Tuning an antibody against an EfeO-type cupredoxin-like protein

The target is an EfeO-type cupredoxin-like domain-containing protein from an Actinomycetota bacterium, possibly just one domain of it: MFFVATRATLNISSTAFDKSRIVIARNGVLTIRNADRKPYVLTIGATPLTVRAKSSASLRLPQKGTFSIVCAKWPSLVATVVVK

The starting antibody Fv, with heavy (H:) and light (L:) chains each numbered sequentially, is: VH: QVQLVQSGAEVKKPGSSVKVSCKASGGTFSDYTFGWVRQAPGQGLEWVGSVKAEDGETNYARKFQGRVTITADKSSNIAYMELTSLRFEDTAVYYCARNDPLPLGQFWVLIDDVFAVWGQGTTVTVSS VL: QSALTQPPSASGSPGQSVTISCTGTYNDIEYVEVVSWYQQHAGKVPKLMIFEDSFRPSGVPDRFSGSKSGNTASLTVSGLQAEDEADYYCSSDEDNTGRLVFGGGTKLTVL

Predicted complex (target, then binder):
């Protein structure tokens, strides 16, 4: 029996995500942790979110879909979250 | 509903220590970051430090580095701030505060050190 | 070490708009500091009014708006009402250290 994770973590270090793709359940919680000493303004779908230096932010994802995670200033920061 | 209930007022002598508690209810304690913010009489807000309840990771204002210890006890749902080597200028109201889910576009977000929930404050008076 | 500078006071008459500034120092042009705003009525605990520079928590009226340009954030209170009389504080990252800092506060008086 397979199940979809209800919690997942995406880590930033050295201006890079540790994963390029995350699959999470509807209403699951994605935590983005920033180990770098600079902030990142991410766009998740169409929504901006700042993850401060040495800090974290979590998102609860209530709707099914596929959402890009991108950073305009740092194009190497790209990932996809799939909400099932 | 989310509440932060702090321990009662303290009167301390210079050179001593104080430990203020902050009992949290509502939500899963380990999901949150707890901050401590103080306010001296007639003065503004001053961040003392924060702790992530999940792993106990702390971050302290430079001014308090070496004199403050902030902890979170997952078993009791209590956050603590201990301040040592008290001085007269440490007289203040000490608030605990916590992040809370906030709506941002189509998501709910929890952002470290964005303090949506506040305790009632604990008055600490340092006098001889 | 970076500081957040706010005017110590601001005032306006009912129905007017008032803007409170919060100015920081960047040590690197590549970084963007994000700002939150807090309201504190006399004798009360602080209340979060704005986060992520310009977003409101549920229950905060839309006459409170935030913006940021360069190293200056602004809180604008439009349609000023008597209950808006309070102290207002900005907060942000202290020079990308991961440490939080508050501005010195602005006492808003409604005339």
């Amino acid at each position: 029996m397979f199940f979809v994770a209800t919690r997942a973590t995406l880590n930033i270090s050295s201006t890079a995500f540790d994963k390029s793709r995350i699959v999470i359940a509807r209403n699951g919680v994605l935590t983005i942790r920033n180990a770098d000493r600079k902030p990142y303004v991410l766009t998740i779908g169409a929504t901006p979110l700042t993850v401060r230096a040495k800090s974290s932010a979590s998102l609860r994802l209530p709707q099914k879909g596929t959402f890009s995670i991108v950073c305009a200033k740092w194009p190497s920061l790209v990932a996809t979250v799939v909400v099932k | 509903q989310v509440q932060l209930v702090q321990s009662g007022a303290e009167v301390k002598k210079p050179g001593s220590s104080v430990k203020v508690s902050c009992k949290a209810s509502g939500g899963t304690f380990s999901d949150y970051t707890f901050g401590w913010v103080r306010q001296a009489p007639g003065q503004g807000l001053e961040w003392v430090g924060s702790v992530k309840a999940e792993d106990g990771e702390t971050n302290y204002a430079r001014k308090f580095q070496g004199r403050v210890t902030i902890t979170a006890d997952k078993s009791s749902n209590i956050a603590y701030m201990e301040l040592t080597s008290l001085r007269f200028e440490d007289t203040a109201v000490y608030y605990c505060a916590r992040n809370d889910p906030l709506p941002l576009g189509q998501f709910w977000v929890l952002i470290d050190d964005v303090f949506a929930v506040w305790g009632q404050g604990t008055t600490v008076t340092v006098s001889s | 070490q970076s500081a957040l500078t706010q005017p110590p006071s601001a005032s306006g008459s009912p129905g007017q708009s008032v803007t409170i500034s919060c100015t920081g120092t960047y040590n690197d042009i590549e970084y963007v500091e994000v700002v939150s705003w807090y309201q504190q009525h006399a004798g009360k605990v602080p209340k979060l009014m704005i986060f992520e520079d310009s977003f409101r928590p549920s229950g905060v009226p839309d006459r409170f708006s935030g913006s940021k340009s360069g190293n200056t954030a602004s809180l604008t209170v439009s349609g000023l009402q008597a209950e808006d009389e309070a102290d207002y504080y900005c907060s942000s990252d202290e020079d990308n250290t991961g440490r939080l800092v508050f501005g010195g506060g602005t006492k808003l008086t409604v005339l």

Every structure and binding change here comes from computer prediction, with nothing measured at the bench.

1. What happens when CDR-H3 trades a glycine for asparagine, H:G105N? The mutant is predicted to bind better. H:Gly105 only grazes Thr47 on a target strand (residues without a prefix are the target's), whereas H:Asn105 rests against that threonine and hydrogen bonds to it. Next door, H:Gln106 gains a hydrogen bond to Thr47 too. Threonine offers both a hydroxyl and a methyl group, so a small amide that can bond and pack at once is a plausible match. This design becomes the reference, the running best on which the next mutation is made.

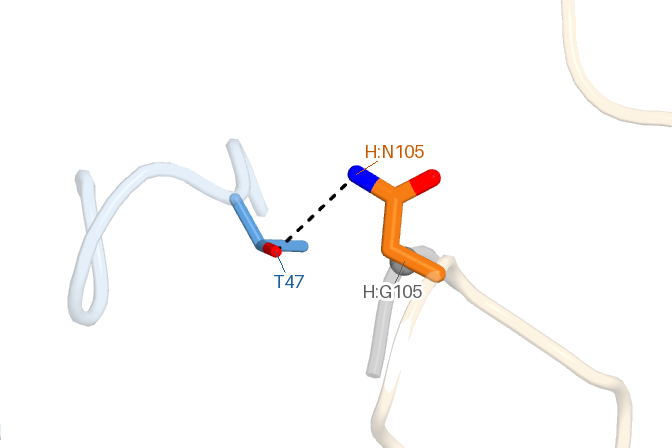
H:G105N beside Thr47, with the old side chain in gray, the new one in orange and the target in blue. In every panel, a dashed line is a polar contact in that particular model; the text counts only contacts that most of the models share.

2. How does isoleucine fare further along the same loop, in H:D112I? Computed binding goes down. H:Asp112 packs against Ser56 and hydrogen bonds with it, while its backbone bonds to both Ser56 and Arg52. H:Ile112 has no lasting contact with the target, and the whole pose shifts. H:Trp108 moves onto Ile44 and Leu59, but H:Phe107 leaves Ile44, H:Asn105 stops packing on Thr47, and H:Gln106 loses its bond there. The bulky, branched side chain may fit poorly at this spot and unsettle the rest of the loop. The reference keeps aspartate.

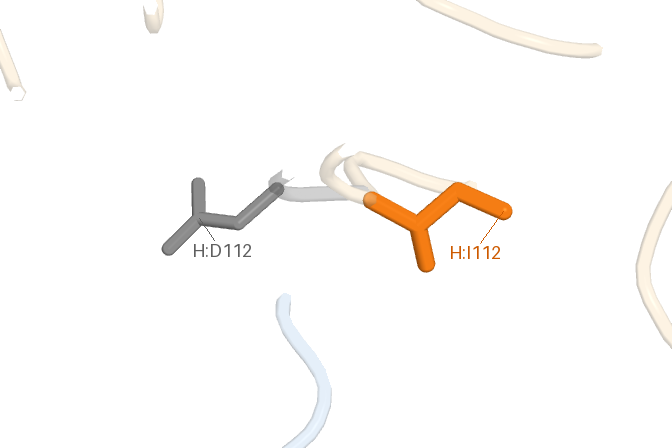
H:D112I, with the old binder overlaid on the new pose and no target residue near enough to draw.

3. What does H:P101W do near the start of CDR-H3? The predicted effect is large and positive. H:Pro101 has no consistent partner on the target, while H:Trp101 lies across Val29, Ser58, Leu59 and Arg60. A broad, flat indole ring can cover both hydrophobic side chains and the hydrocarbon stretch of an arginine. The gain probably comes from burying strand surface that this position previously left unused. Tryptophan joins the asparagine in the reference.

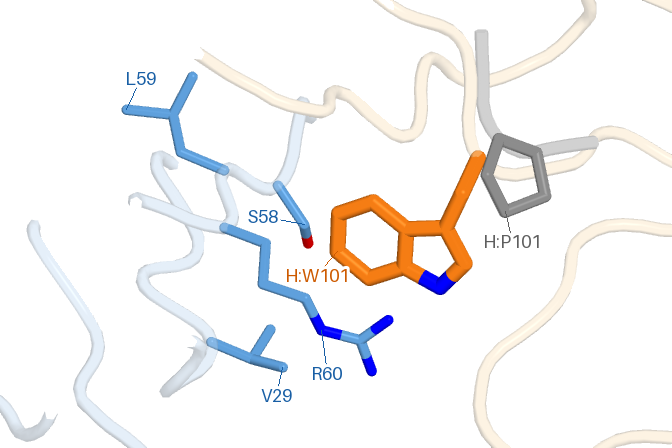
H:P101W with the target's Val29, Ser58, Leu59 and Arg60.

4. Does an aromatic ring in place of a CDR-H3 leucine, H:L104F, change things? Computed binding stays about level. H:Leu104 sits against Thr47 and Leu49, and phenylalanine keeps those contacts while extending to Pro48. Elsewhere, the backbones of L:Ile29 and L:Gly98 gain hydrogen bonds to Lys73 and Arg52 respectively, and L:Asp93 stops packing against Arg52. Either hydrophobic side chain seems to cover this patch adequately, so leucine stays.

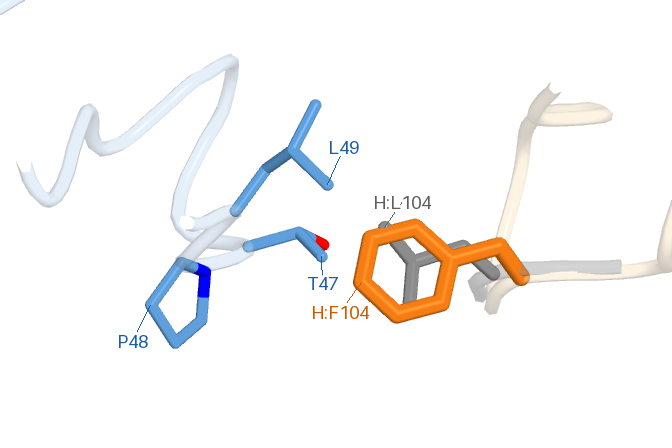
H:L104F with Thr47, Pro48 and Leu49 of the target.

5. What comes of putting a negative charge into CDR-H3 with H:W108D? The predicted effect is neutral. H:Trp108 holds Arg60 through a hydrogen bond between their backbones. Aspartate preserves that bond and adds a salt bridge to the arginine's side chain. Ion pairs on a protein surface often yield little, because both partners have to give up water, and that may be the case here. The mutation is not kept.

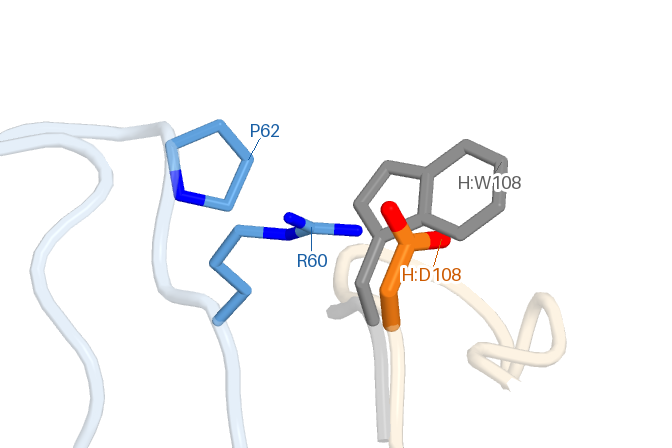
H:W108D near the target's Arg60 and Pro62.

6. What if a CDR-H3 amide is shortened by one carbon, as in H:Q106N? The design is predicted to bind about as well as the reference. H:Gln106 hydrogen bonds to Thr47, whereas asparagine loses that bond and only brushes Pro62. This suggests the glutamine's bond is dispensable, and that the predicted gain in round 1 owes more to H:Asn105 itself. Glutamine remains.

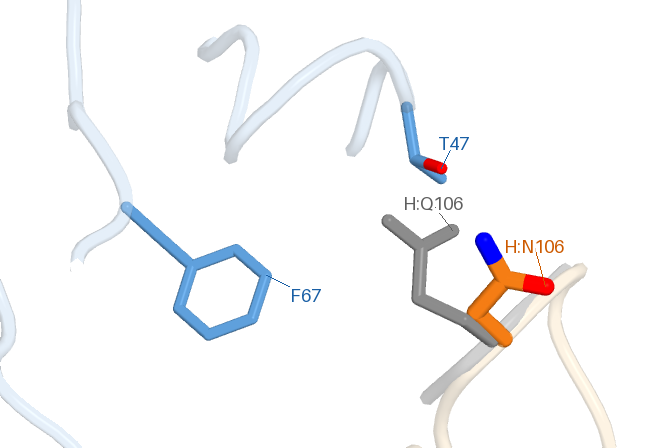
H:Q106N shown with Thr47 and Phe67 of the target.

7. Over in CDR-L1, how does L:Y31K turn out? Computed binding hardly moves. L:Tyr31 leans on Pro39 in a target loop, a common pairing of aromatic ring and proline, and the flexible lysine finds no stable partner. Since the contact can go at no evident cost, it is probably peripheral. The reference keeps its tyrosine.

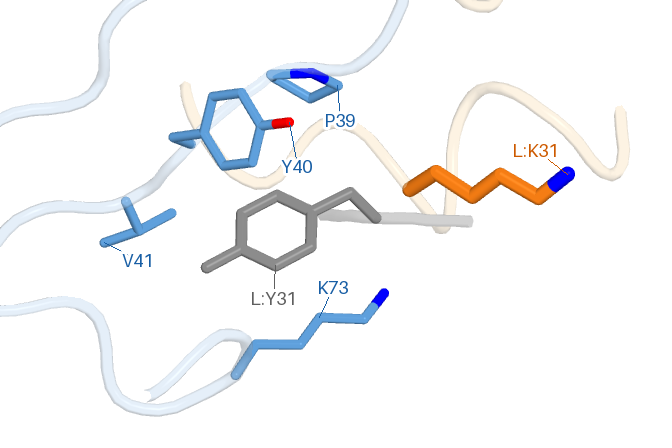
L:Y31K with the target's Pro39, Tyr40, Val41 and Lys73.

8. What follows from removing a charge in CDR-H1 with H:D31S? The prediction is essentially unchanged. H:Asp31 forms a salt bridge with Arg7, while the small, neutral serine makes no persistent contact. Round 5 adds an ion pair and this round removes one, and neither registers, so these pairs appear to carry little of the interface. Aspartate stays in place.

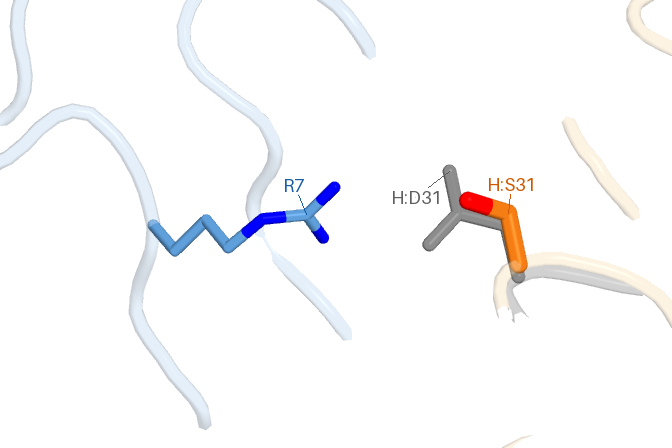
H:D31S and the target's Arg7.

9. How does proline do at CDR-H3 position 112, in H:D112P? Computed binding goes up. In the current reference, H:Asp112 hydrogen bonds to Ser55 and Ser56, and its backbone bonds to Arg52 and Ser56. Proline gives up all of these and simply packs against Ser56, while L:Phe55 gains a contact with Pro48. The contacts alone do not explain this result. One possibility is that the compact ring holds the loop in a shape that suits the target. It also suggests that isoleucine's trouble in round 2 lies in its fit more than in the loss of aspartate's hydrogen bonds. Proline is carried into the reference.

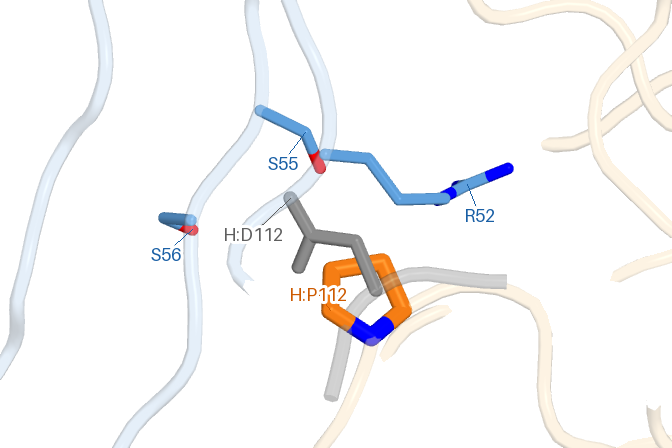
H:D112P with Arg52, Ser55 and Ser56 of the target.

10. What does a smaller aromatic do in CDR-H3, with H:W108F? Predicted binding is much the same. Phenylalanine retains the backbone hydrogen bond that tryptophan makes with Arg60 and adds packing against Pro62. Tryptophan, aspartate and phenylalanine all keep that bond and all fare alike, which points to the main chain as the working part of this residue. The reference continues with tryptophan.

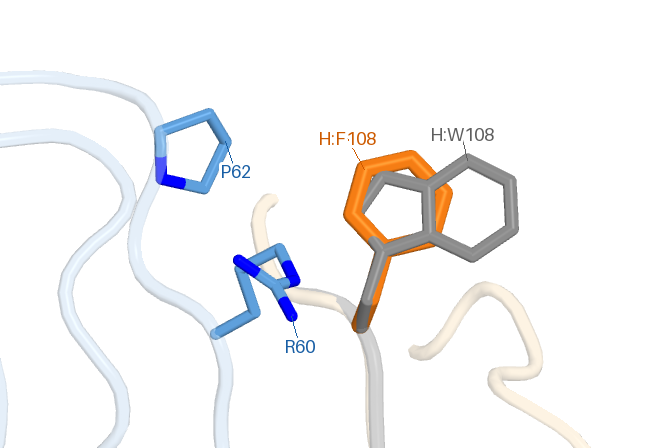
H:W108F beside the target's Arg60 and Pro62.

11. And if position 101 in CDR-H3 carries an aliphatic side chain, through H:W101L? This design is predicted to bind worse. Where tryptophan spans Val29, Ser58, Leu59 and Arg60, leucine reaches only Arg60. L:Val32 picks up packing on Val41 and the backbone of L:Val34 bonds to Arg52, but these do not make up the difference. With both proline and leucine trailing tryptophan, the site seems to call for breadth as well as hydrophobicity. H:Trp101 stays.

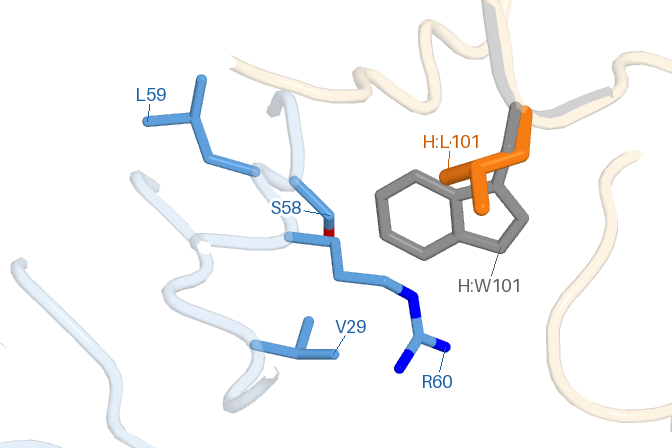
H:W101L with Val29, Ser58, Leu59 and Arg60 on the target.

12. What is the effect of adding a hydroxyl in CDR-L2, with L:F55Y? There is no clear change in computed binding. L:Phe55 packs against Pro48, whereas tyrosine only skims Thr47 and Pro48, and its hydroxyl finds no hydrogen bond on the target. The looser contact goes unpunished, so this packing is unlikely to be the main source of the predicted gain in round 9. Phenylalanine is retained.

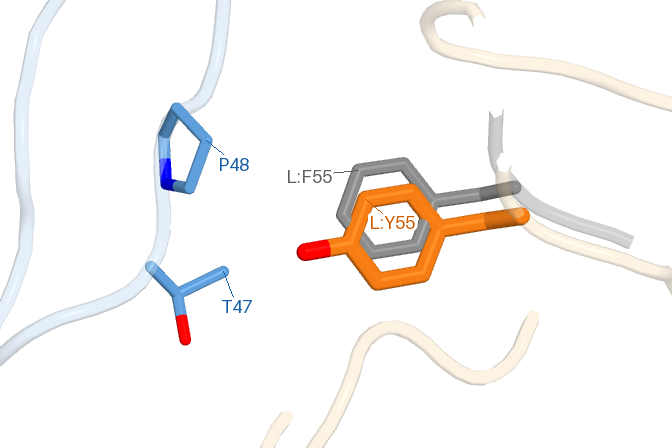
L:F55Y next to the target's Thr47 and Pro48.

13. How does a shorter acid behave in CDR-L1, in L:E30D? The predicted effect is negligible. L:Glu30 packs against Lys38, and aspartate does the same while also forming a salt bridge with Lys73. An acid is a natural neighbor for these lysines, but their long side chains are mobile and readily hydrated, which may be why the added pair brings so little. The reference keeps glutamate.

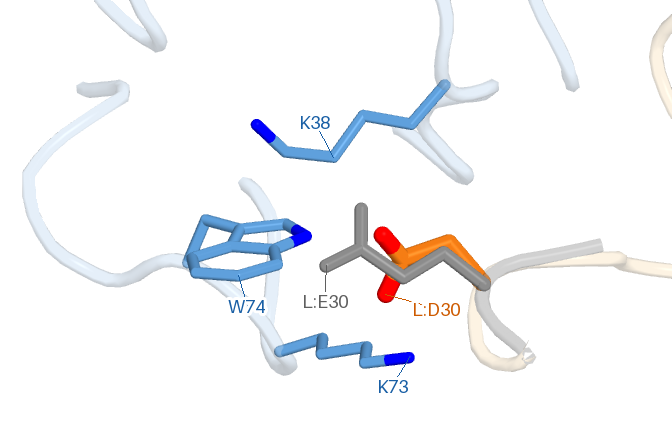
L:E30D with the target's Lys38, Lys73 and Trp74.

14. What happens when an acid in CDR-L3 becomes an amide, L:D93N? Computed binding holds steady. L:Asp93 packs against Arg52 in the reference, and asparagine keeps that contact and adds a hydrogen bond. H:Lys52 also gains a hydrogen bond to Ser56. A negative charge seems optional here, perhaps because H:Asp113 already supplies a counter-charge for the arginine. The mutation is set aside.

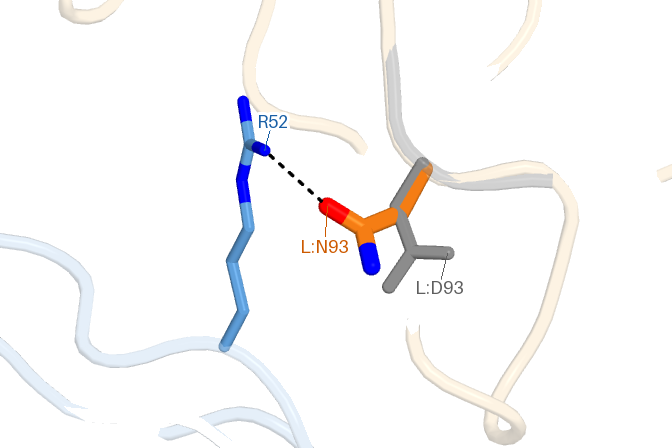
L:D93N and Arg52 of the target.

15. What about swapping an acid for a hydrophobic residue in CDR-L2, with L:E52L? The two designs are predicted to bind about equally. L:Glu52 packs on Leu49 and hydrogen bonds to the backbone of Thr50, while leucine can keep only the packing. Meanwhile the backbone of H:Pro112 gains a bond to Arg52, H:Leu104 loses contact with Leu49, and L:Phe55 comes off Pro48. A greasier neighbor for Leu49 may roughly offset what is lost. Glutamate stays.

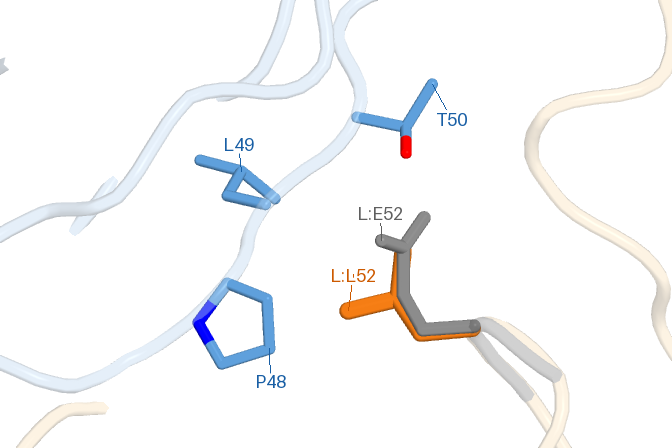
L:E52L with the target's Pro48, Leu49 and Thr50.

16. What does replacing a CDR-H3 ring with leucine, H:F107L, bring? Computed binding is about where it was. H:Phe107 nestles among Ile44, Thr47, Leu59, Leu61 and Phe67, a largely hydrophobic cluster. Leucine still meets Ile44, Thr47 and Leu61 but no longer touches Leu59 or Phe67. Unlike position 101, this site appears content with the smaller hydrophobic residue, although no polar one is tested. The reference keeps phenylalanine.

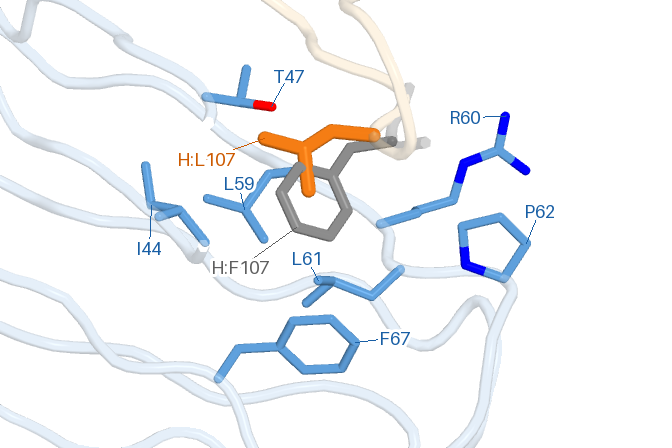
H:F107L among the target's Ile44, Thr47, Leu59, Arg60, Leu61, Pro62 and Phe67.

The best design overall is the one from round 9, carrying H:G105N, H:P101W and H:D112P. It is predicted to bind far better than the starting antibody, and its interface is modelled with confidence. Its sequence is: VH: QVQLVQSGAEVKKPGSSVKVSCKASGGTFSDYTFGWVRQAPGQGLEWVGSVKAEDGETNYARKFQGRVTITADKSSNIAYMELTSLRFEDTAVYYCARNDWLPLNQFWVLIPDVFAVWGQGTTVTVSS VL: QSALTQPPSASGSPGQSVTISCTGTYNDIEYVEVVSWYQQHAGKVPKLMIFEDSFRPSGVPDRFSGSKSGNTASLTVSGLQAEDEADYYCSSDEDNTGRLVFGGGTKLTVL

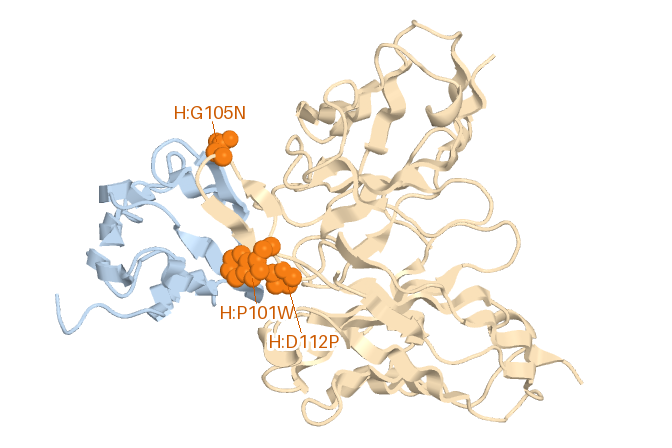
The final complex, with the target in pale blue, the binder in pale orange and the side chains that differ from the start as orange spheres.

So what does this target want from a binder? The predictions favor a CDR-H3 that lies along its strands and covers their hydrophobic surface. Above all, they favor a broad aromatic at H:101, spanning Val29 and Ser58 to Arg60. They also prefer asparagine to glycine at H:105, beside Thr47, and a compact proline at H:112, against Ser56. Leucine and phenylalanine serve equally at H:104 and H:107, where they cover the surface around Ile44, Leu49 and Leu61. H:108 accepts very different side chains while its backbone pairs with Arg60. H:Val109 on Leu49 and Leu59, the backbone bond from H:Leu110 to Ser58, and the salt bridge from H:Asp113 to Arg52 round out the modelled grip, though none of these residues is mutated here.

The changes to avoid are shrinking H:101 to leucine or proline, returning H:105 to glycine, and placing isoleucine at H:112. Adding or removing surface salt bridges makes little predicted difference, as do all the light-chain mutations tried. The predictions reward covering unused surface and fitting the loop to the target more than collecting extra charge pairs.